A binder for this site on bacterial bile acid 7-alpha-dehydratase had to cover a patch of leucines, isoleucines and phenylalanines while accommodating the lysines and acidic residues around it. Burying nonpolar surface is generally favorable, but only if the shapes match and nearby polar groups keep water or find partners.

The target sequence was: MSIEELYDRTYIKELFDRVSVLGDKKDFHAQVQLFTENAVSESYAGGKQILKLEGRTEMEKGFKIFLSKIETVYHFNGQQIVDLDGDAAHGTCYCLITLIGNDGGQKTRTTIGAIYKDDYVRENSQWLIAKRRGIFDWQEKHNV

The starting design, a 72-residue minibinder, was: VKISELSDDELDEEFASEDELPFEERPQREVVRGELVESGEVDTVEELDAAVDERVANLTESDVNDMAAYFV

Backbone model:
């Protein structure tokens, strides 16, 4: 492995984790800067596309509207395999996600088993996410 | 027109007029529509459009909170 490849793989690993940390902090403006300006975010459940957000503006608005009232979002990122090819890369990344929310005064915990399939590009010496597919394979919700 | 005969892009085009909606409304409708397509409980675009309207009109706080899962 070349030093350049090691640098790129290390960068992409931290990029993936930074997206999660910023989202969990609800710093959605900073979070969307880790995507390309015209990036696409797609969400899948049951093998079907449920939601598509196009571009930083749409992603930031959607994240703010739907996640700001969720008390806690906690991404626990796991296995990651990255296929790197020059200025492009593709990652398959496991994530276990916890949401602590409130439904009419009732505290709830939702756990989501997810896989993110991300396309990465290098722009201006920075790795960014150009396309994200969130594959939400299972979830469970409990009153707490 | 049967939903099973359309690609994801063709289905999106059937609802392109929704791009004019306030942003807060469009993602809710998109989530509801995606879930209805996934469940298979309606067969045609006309039935889907009517079902989306009805479900959106009856969304509870809990239903909207559950949609957060698609934004993570």
């Amino acid at each position: 492995m070349s030093i350049e490849e090691l640098y790129d793989r290390t960068y992409i690993k931290e990029l993936f984790d930074r997206v999660s940390v910023l989202g969990d902090k609800k710093d959605f403006h900073a979070q969307v800067q880790l995507f390309t300006e015209n990036a696409v975010s797609e969400s899948y459940a049951g093998g079907k596309q449920i939601l598509k957000l196009e571009g930083r503006t749409e992603m930031e608005k959607g994240f703010k509207i739907f996640l700001s009232k969720i008390e806690t979002v906690y991404h626990f990122n796991g296995q990651q395999i990255v296929d790197l090819d020059g200025d492009a890369a593709h990652g398959t990344c496991y994530c276990l996600i916890t949401l602590i929310g409130n439904d009419g005064g009732q505290k709830t915990r939702t756990t989501i088993g997810a896989i993110y399939k991300d396309d990465y590009v290098r722009e201006n010496s920075q790795w960014l996410i150009a396309k994200r597919r969130g594959i939400f394979d299972w979830q469970e919700k409990h009153n707490v | 027109v049967k939903i099973s005969e359309l690609s994801d892009d063709e289905l999106d085009e059937e609802f392109a007029s929704e791009d004019e909606l306030p942003f807060e409304e469009r993602p809710q409708r998109e989530v509801v529509r995606g879930e209805l397509v996934e469940s298979g409980e309606v067969d045609t675009v006309e039935e889907l459009d009517a079902a989306v309207d009805e479900r959106v009109a009856n969304l509870t706080e809990s239903d909207v909170n559950d949609m957060a899962a698609y934004f993570v």

All structures and binding effects described here were computed, not measured. The binder met the target mainly through its second helix and through its fourth helix and tail. Each step was made on the working design, the best so far, and compared with it.

The first step, A68R, replaced a helix 4 alanine resting against the target's Ile70. By the model's reckoning, the variant was a far weaker binder. The arginine reached the target's Phe66, Lys69 and Ile70 and hydrogen-bonded to the backbone of Ile65 and Phe66, but the binder's Met67 lost Phe66. A long, positive side chain probably fitted poorly in this small space, especially beside Lys69. The alanine stayed.

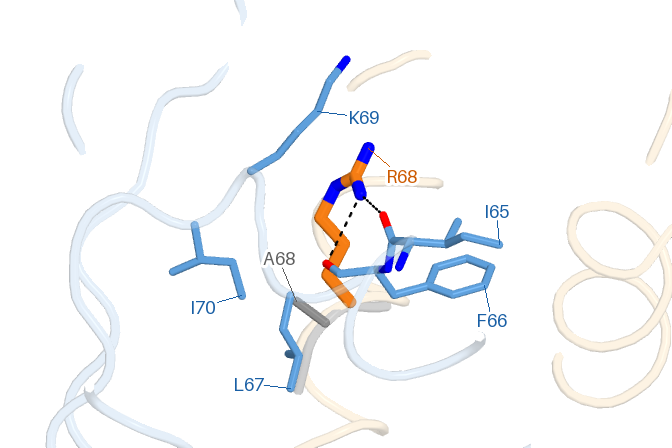
A68R near the target's Ile65, Phe66, Lys69 and Ile70, with the old side chain gray, the new one orange and target residues blue. Each close-up shows one of several predicted models, with close polar atoms joined by dashes; the description keeps to bonds found in a majority of the models.

G34M added a side chain in helix 2, where glycine had only grazed the target's Gln49 and Ile50. Per the model, it impaired recognition, and it was dropped. The methionine lay against the target's Lys48 and Ile50, while the binder's Glu30, Val31 and Glu38 each lost a contact. The added bulk may have propped the helix away from the target strand.

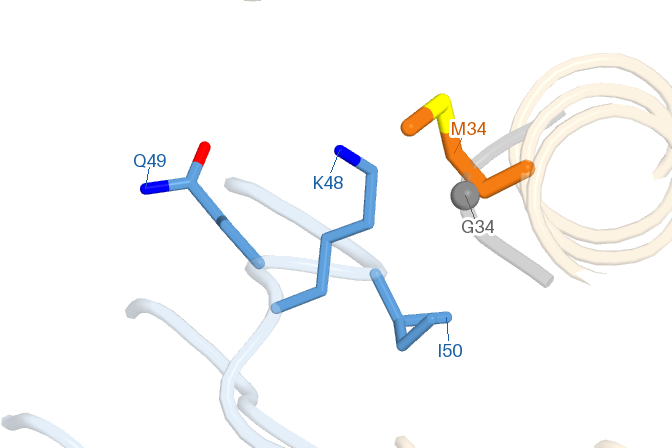
G34M beside the target's Lys48, Gln49 and Ile50.

D8Y+A69M came next. The binder's Asp8, in helix 1, had no lasting contact, and its Ala69, in helix 4, just brushed the target's Leu99, Ile112, Phe136 and Gln139. Predicted binding improved, and both mutations entered the working design. Tyr8 lay against the target's Gln49 and Lys52 and hydrogen-bonded to the Lys52 backbone, and the binder's Asp9 gained a salt bridge to that lysine. Met69 settled against the target's Ile112, Phe136 and Gln139. The binder's Gln28 and Val31 loosened their contacts. Engaging helix 1 and filling a mostly nonpolar hollow could each have helped, but neither mutation was tested alone.

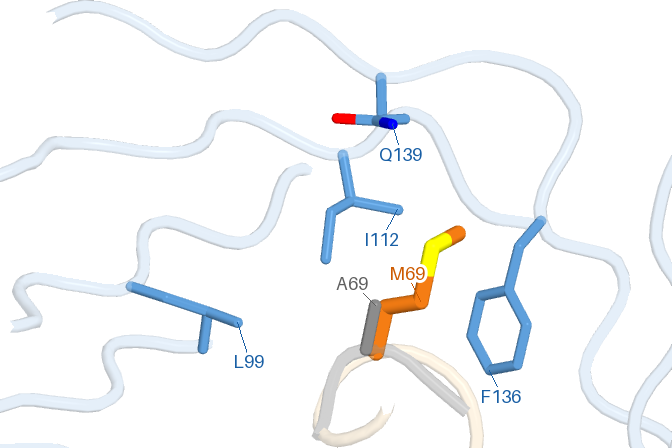
A69M among the target's Leu99, Ile112, Phe136 and Gln139.

E5D+Q28I shortened a binder loop glutamate with no steady partner and replaced a helix 2 glutamine that now skimmed the target's Phe66. Modelled recognition was essentially intact, and the pair was not kept. Asp5 remained unengaged, Ile28 leaned on Phe66, and the binder's Tyr8 picked up the target's Leu51. These extra nonpolar contacts apparently added little.

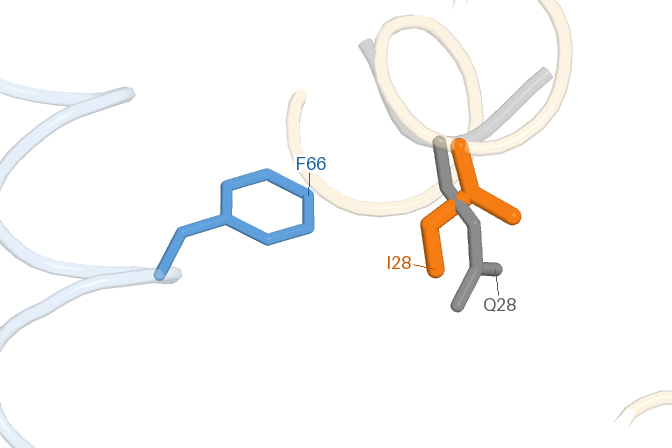
Q28I next to the target's Phe66.

Y8M+V72I altered the binder's tyrosine on the target's Gln49 and Lys52, and its terminal valine, which touched the target's Ile97 and Phe136 and made a backbone hydrogen bond to Tyr116. The variant was expected to bind less tightly and was set aside. Ile72 added contacts with the target's Leu67 and His75, but Met8 kept only Gln49, and the binder's Asp9 lost its salt bridge. Losing the hold on the target's Lys52 was a plausible cause, although the isoleucine could have contributed.

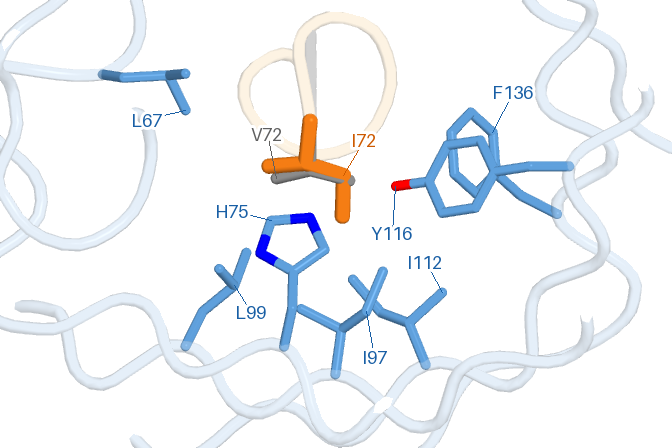
V72I surrounded by the target's Leu67, His75, Ile97, Tyr116 and Phe136.

Q28W returned to the binder glutamine at the edge of the target's Phe66. Computed binding was worse than that of the working design, so Gln28 remained. The tryptophan did meet Phe66, but the binder's Phe23 lost the target's Gly62. Since isoleucine had been tolerated here, the larger ring may have disturbed the seating of helix 2.

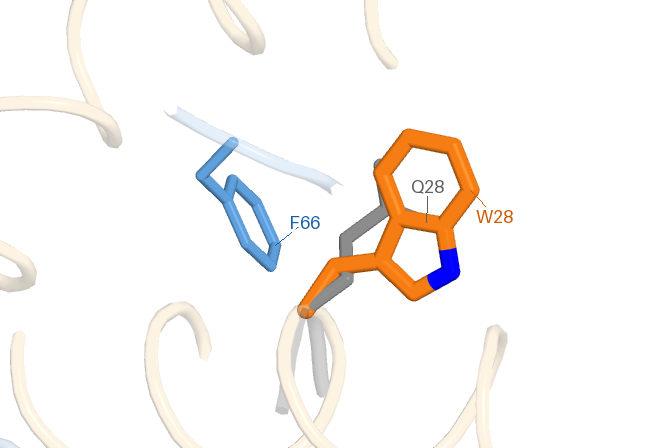
Q28W beside the target's Phe66.

F23M+E35Y changed two helix 2 residues. Phe23 had covered the target's Glu58, Lys61, Gly62 and Ile65, whereas Glu35 hardly reached Ile50. The model rated this variant a weaker binder, and it was discarded. Met23 retained only Glu58, Tyr35 still scarcely met Ile50, and several nearby contacts shifted. A flat ring probably suited the shallow surface over the target's glycine better than a flexible chain did, though the two mutations were not separated.

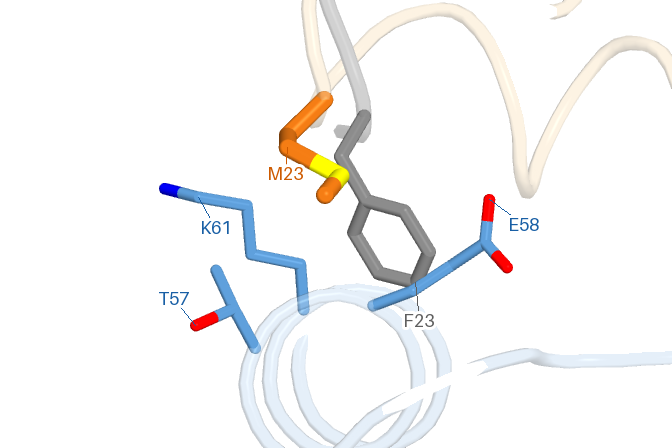
F23M near the target's Thr57, Glu58 and Lys61, with the old binder laid onto the new pose.

Q28I was then tried alone, again replacing the binder glutamine that skimmed the target's Phe66. Per the model, it left recognition intact, and it was not adopted. Isoleucine made fuller contact with the ring and nothing else changed, suggesting that a moderate nonpolar group had room here but little to gain.

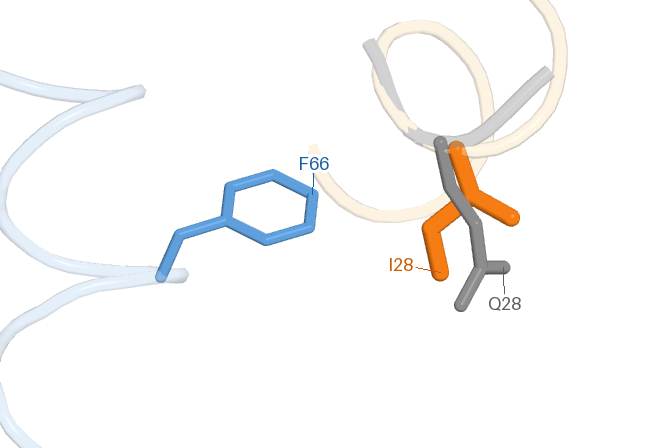
The single mutation Q28I with the target's Phe66.

E5D was likewise tried alone, at the binder loop position that lacked a target partner. Predicted binding persisted unchanged, and Glu5 stayed. The aspartate found no partner either, although the binder's Tyr8 again reached the target's Leu51. Exchanging one acid for another away from the interface presumably altered little.

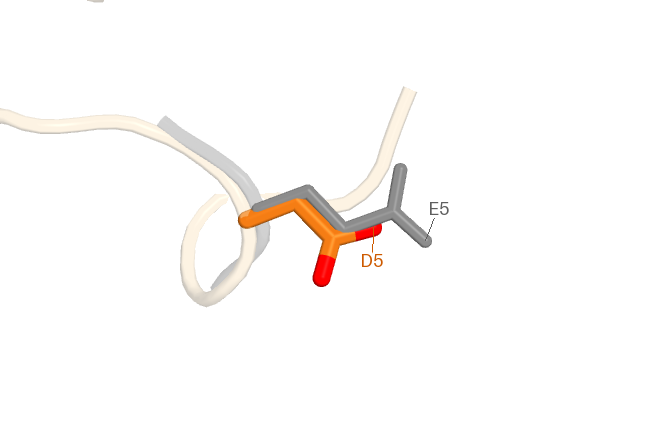
E5D, with no target residue close enough to be drawn.

E41S removed the charge from another binder loop residue with no lasting target contact. Modelled recognition was about the same, and the working design stood. Serine also stayed clear of the target, so the charge here seemed unimportant.

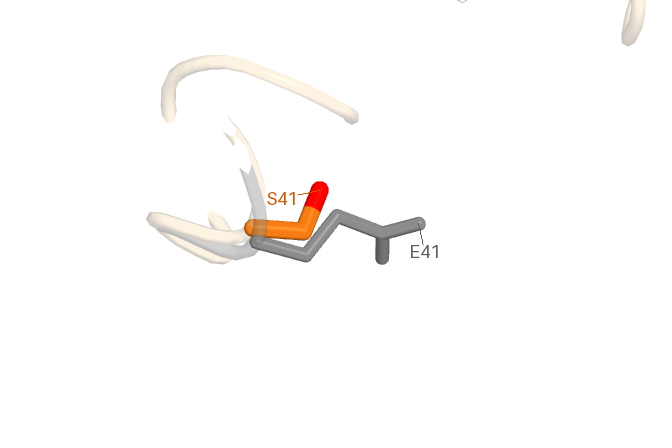
E41S, with no target residue within drawing range.

D9L+F71V replaced the binder aspartate paired with the target's Lys52, and the helix 4 phenylalanine nestled among the target's Leu51, Leu53, Gly62, Phe63, Phe66 and Leu67. The variant was expected to bind far less tightly and was rejected. Leu9 made no steady contact, and Val71 reached only Phe63, Phe66 and Leu67. Valine probably left much of the hydrophobic pocket empty, but the salt bridge vanished too, so the cost could not be assigned to one mutation.

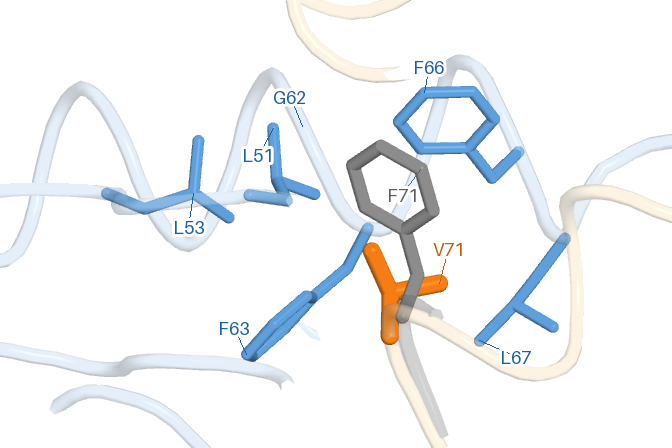
F71V amid the target's Leu51, Leu53, Gly62, Phe63, Phe66 and Leu67.

P27M replaced a helix 2 proline that lay against the target's Phe66. Computed binding was far better, and Met27 joined the working design. The methionine kept that same partner, while the binder's Tyr8 gained the target's Leu51, its Gln28 regained Phe66, and its Glu24 formed a salt bridge with the target's Lys69. These contacts alone hardly explained so large a gain. Proline lacks the amide hydrogen used in helical hydrogen bonding, so its removal may have let the helix seat better, with methionine molding to the aromatic ring.

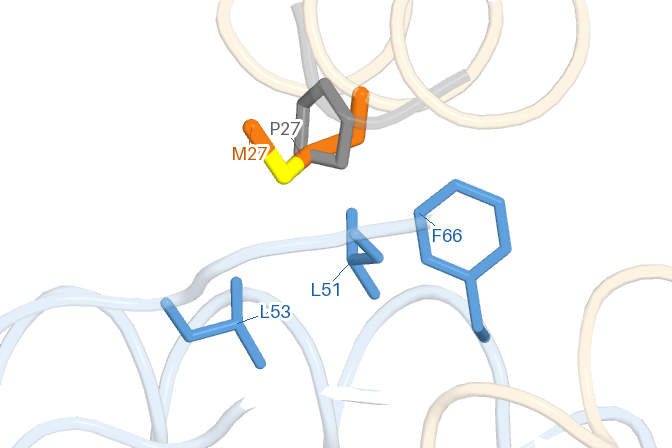
P27M near the target's Leu51, Leu53 and Phe66.

E61D shortened a helix 4 glutamate that hydrogen-bonded to the backbone of the target's Gly104. By the model's reckoning, the variant was about as good a binder, and it was not retained. Aspartate lost the bond, which had probably been worth little at an edge where water could substitute.

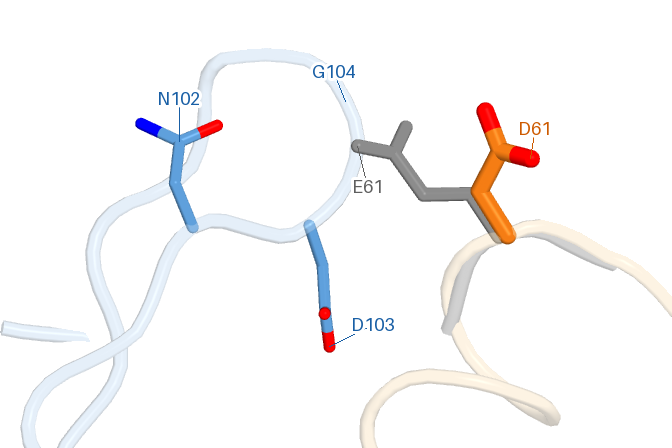
E61D near the target's Asn102, Asp103 and Gly104.

A68I+V72W enlarged the binder's alanine on the target's Ile70 and its terminal valine by Ile97, Tyr116 and Phe136. Per the model, the pair severely impaired recognition, and it was abandoned. Ile68 added the target's Leu67 and Leu99, and Trp72 added those two along with Val73 and His75. However, the binder's Glu24, Glu61 and Ser62 lost polar contacts. Either mutation, or both, may have overfilled the site and displaced helix 4, despite touching more of the target.

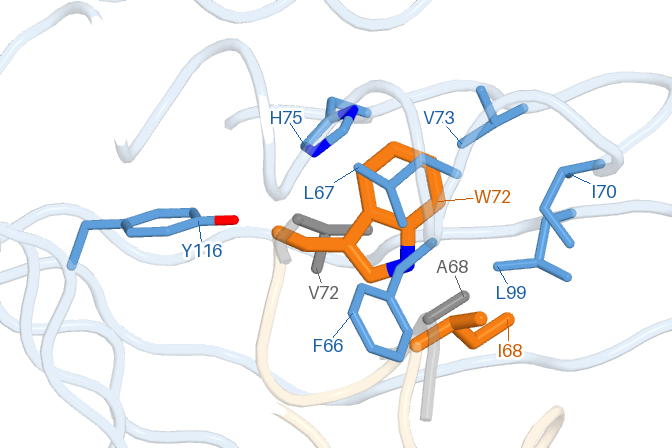
A68I+V72W among the target's Phe66, Leu67, Ile70, Val73, His75, Leu99 and Tyr116.

E30S trimmed a helix 2 glutamate that touched the target's Leu51 and hydrogen-bonded to the Lys52 backbone. Predicted binding held steady, and Glu30 was kept. Serine only brushed the target's Ile50 and Leu51, but the binder's Val31 and Glu38 gained contacts with those residues, perhaps making up the difference.

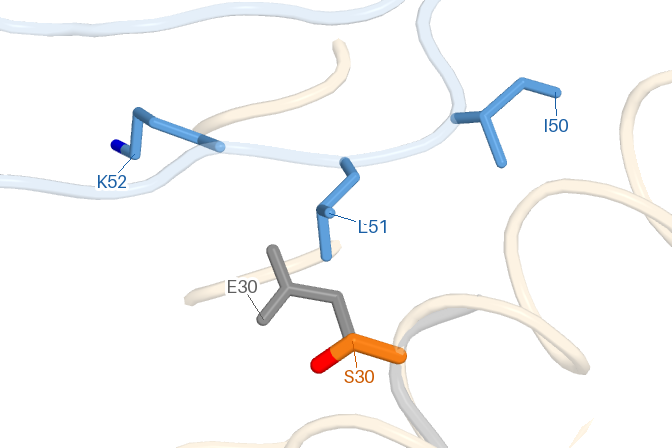
E30S beside the target's Ile50, Leu51 and Lys52.

E61K reversed the charge of the binder residue bonded to the target's Gly104. Modelled recognition was again intact, and the working design did not change. Lysine found no steady partner, even with the target's Asp103 nearby, and the binder's Asn65 lost its hydrogen bonds to Asn102 and Asp103. As with E61D, this polar edge appeared to contribute little.

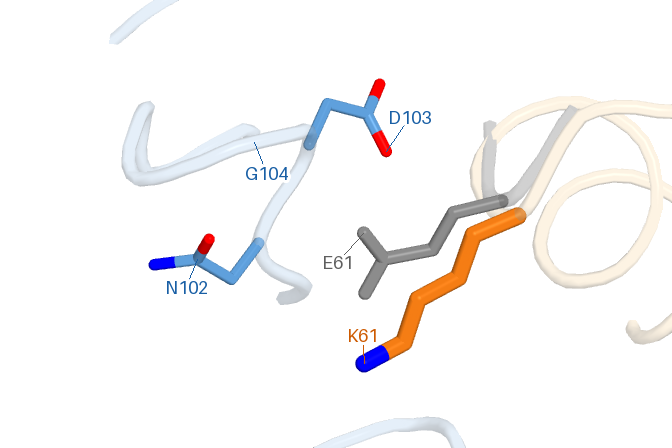
E61K near the target's Asn102, Asp103 and Gly104.

V64W+N65W put two large rings on helix 4, where valine had grazed the target's Lys69 and asparagine had hydrogen-bonded to Asn102 and Asp103. The variant was expected to bind less tightly and was not carried forward. Trp64 lay on the target's Ile65, Phe66 and Lys69, and Trp65 spread across Ile70, Leu99, Ile100, Gly101 and Asp103. Asn65's bonds were gone, as were the binder's Glu24 salt bridge and Glu61 hydrogen bond. Because E61K had shed the asparagine's bonds without a predicted cost, crowding seemed the likelier explanation.

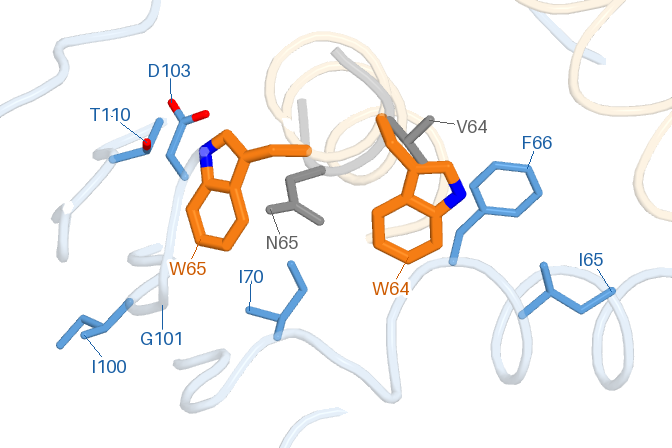
V64W+N65W with the target's Ile65, Phe66, Ile70, Ile100, Gly101, Asp103 and Thr110.

D66N neutralized a helix 4 aspartate that formed a salt bridge with the target's Lys141 but also sat near the negative Asp103. Computed binding was on par with that of the working design, which kept Asp66. Asparagine hydrogen-bonded to Lys141, so relief from repulsion may have offset the lost salt bridge.

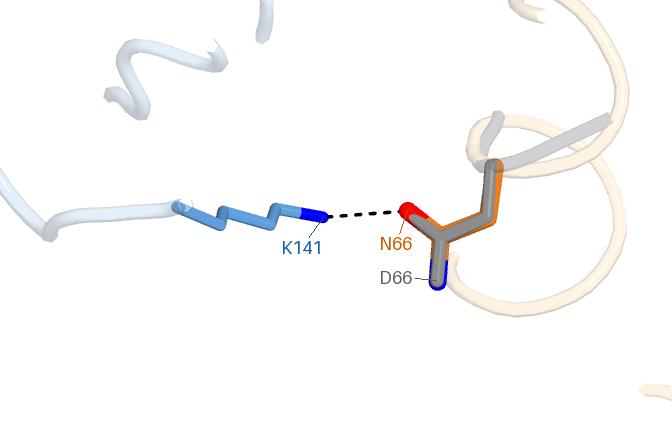
D66N beside the target's Lys141.

The best design overall carried D8Y+P27M+A69M. It had a confidently modelled interface and was predicted to bind far better than the start. Its sequence was: VKISELSYDELDEEFASEDELPFEERMQREVVRGELVESGEVDTVEELDAAVDERVANLTESDVNDMAMYFV

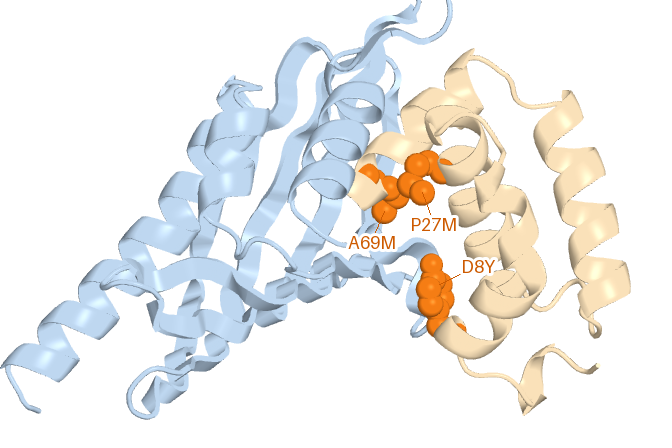
The final complex, with the target pale blue, the binder pale orange and the side chains that differ from the start as orange spheres.

The predictions favored a nonpolar core of well-matched side chains. The clearest single gain was methionine in place of proline at binder position 27, against the target's Phe66. Evidence from paired mutations also supported binder Phe71 in the pocket between the target's Leu51 and Leu67, Phe23 over the target's Gly62, and Met69 against the target's Ile112 and Phe136. It likewise favored a tyrosine at binder position 8 and an acid at 9, both engaging the target's Lys52.

The predictions also favored keeping binder Gly34 and Ala68 small, and argued against positive charge at 68 and tryptophan at 28. Tryptophans at binder positions 64, 65 and 72 fared poorly too, though only in combinations. Binder positions 5, 30, 41, 61 and 66 tolerated the polar replacements tried. Added bulk often touched more of the target while disturbing neighboring contacts, so the modelled site favored side chains that fitted the space available.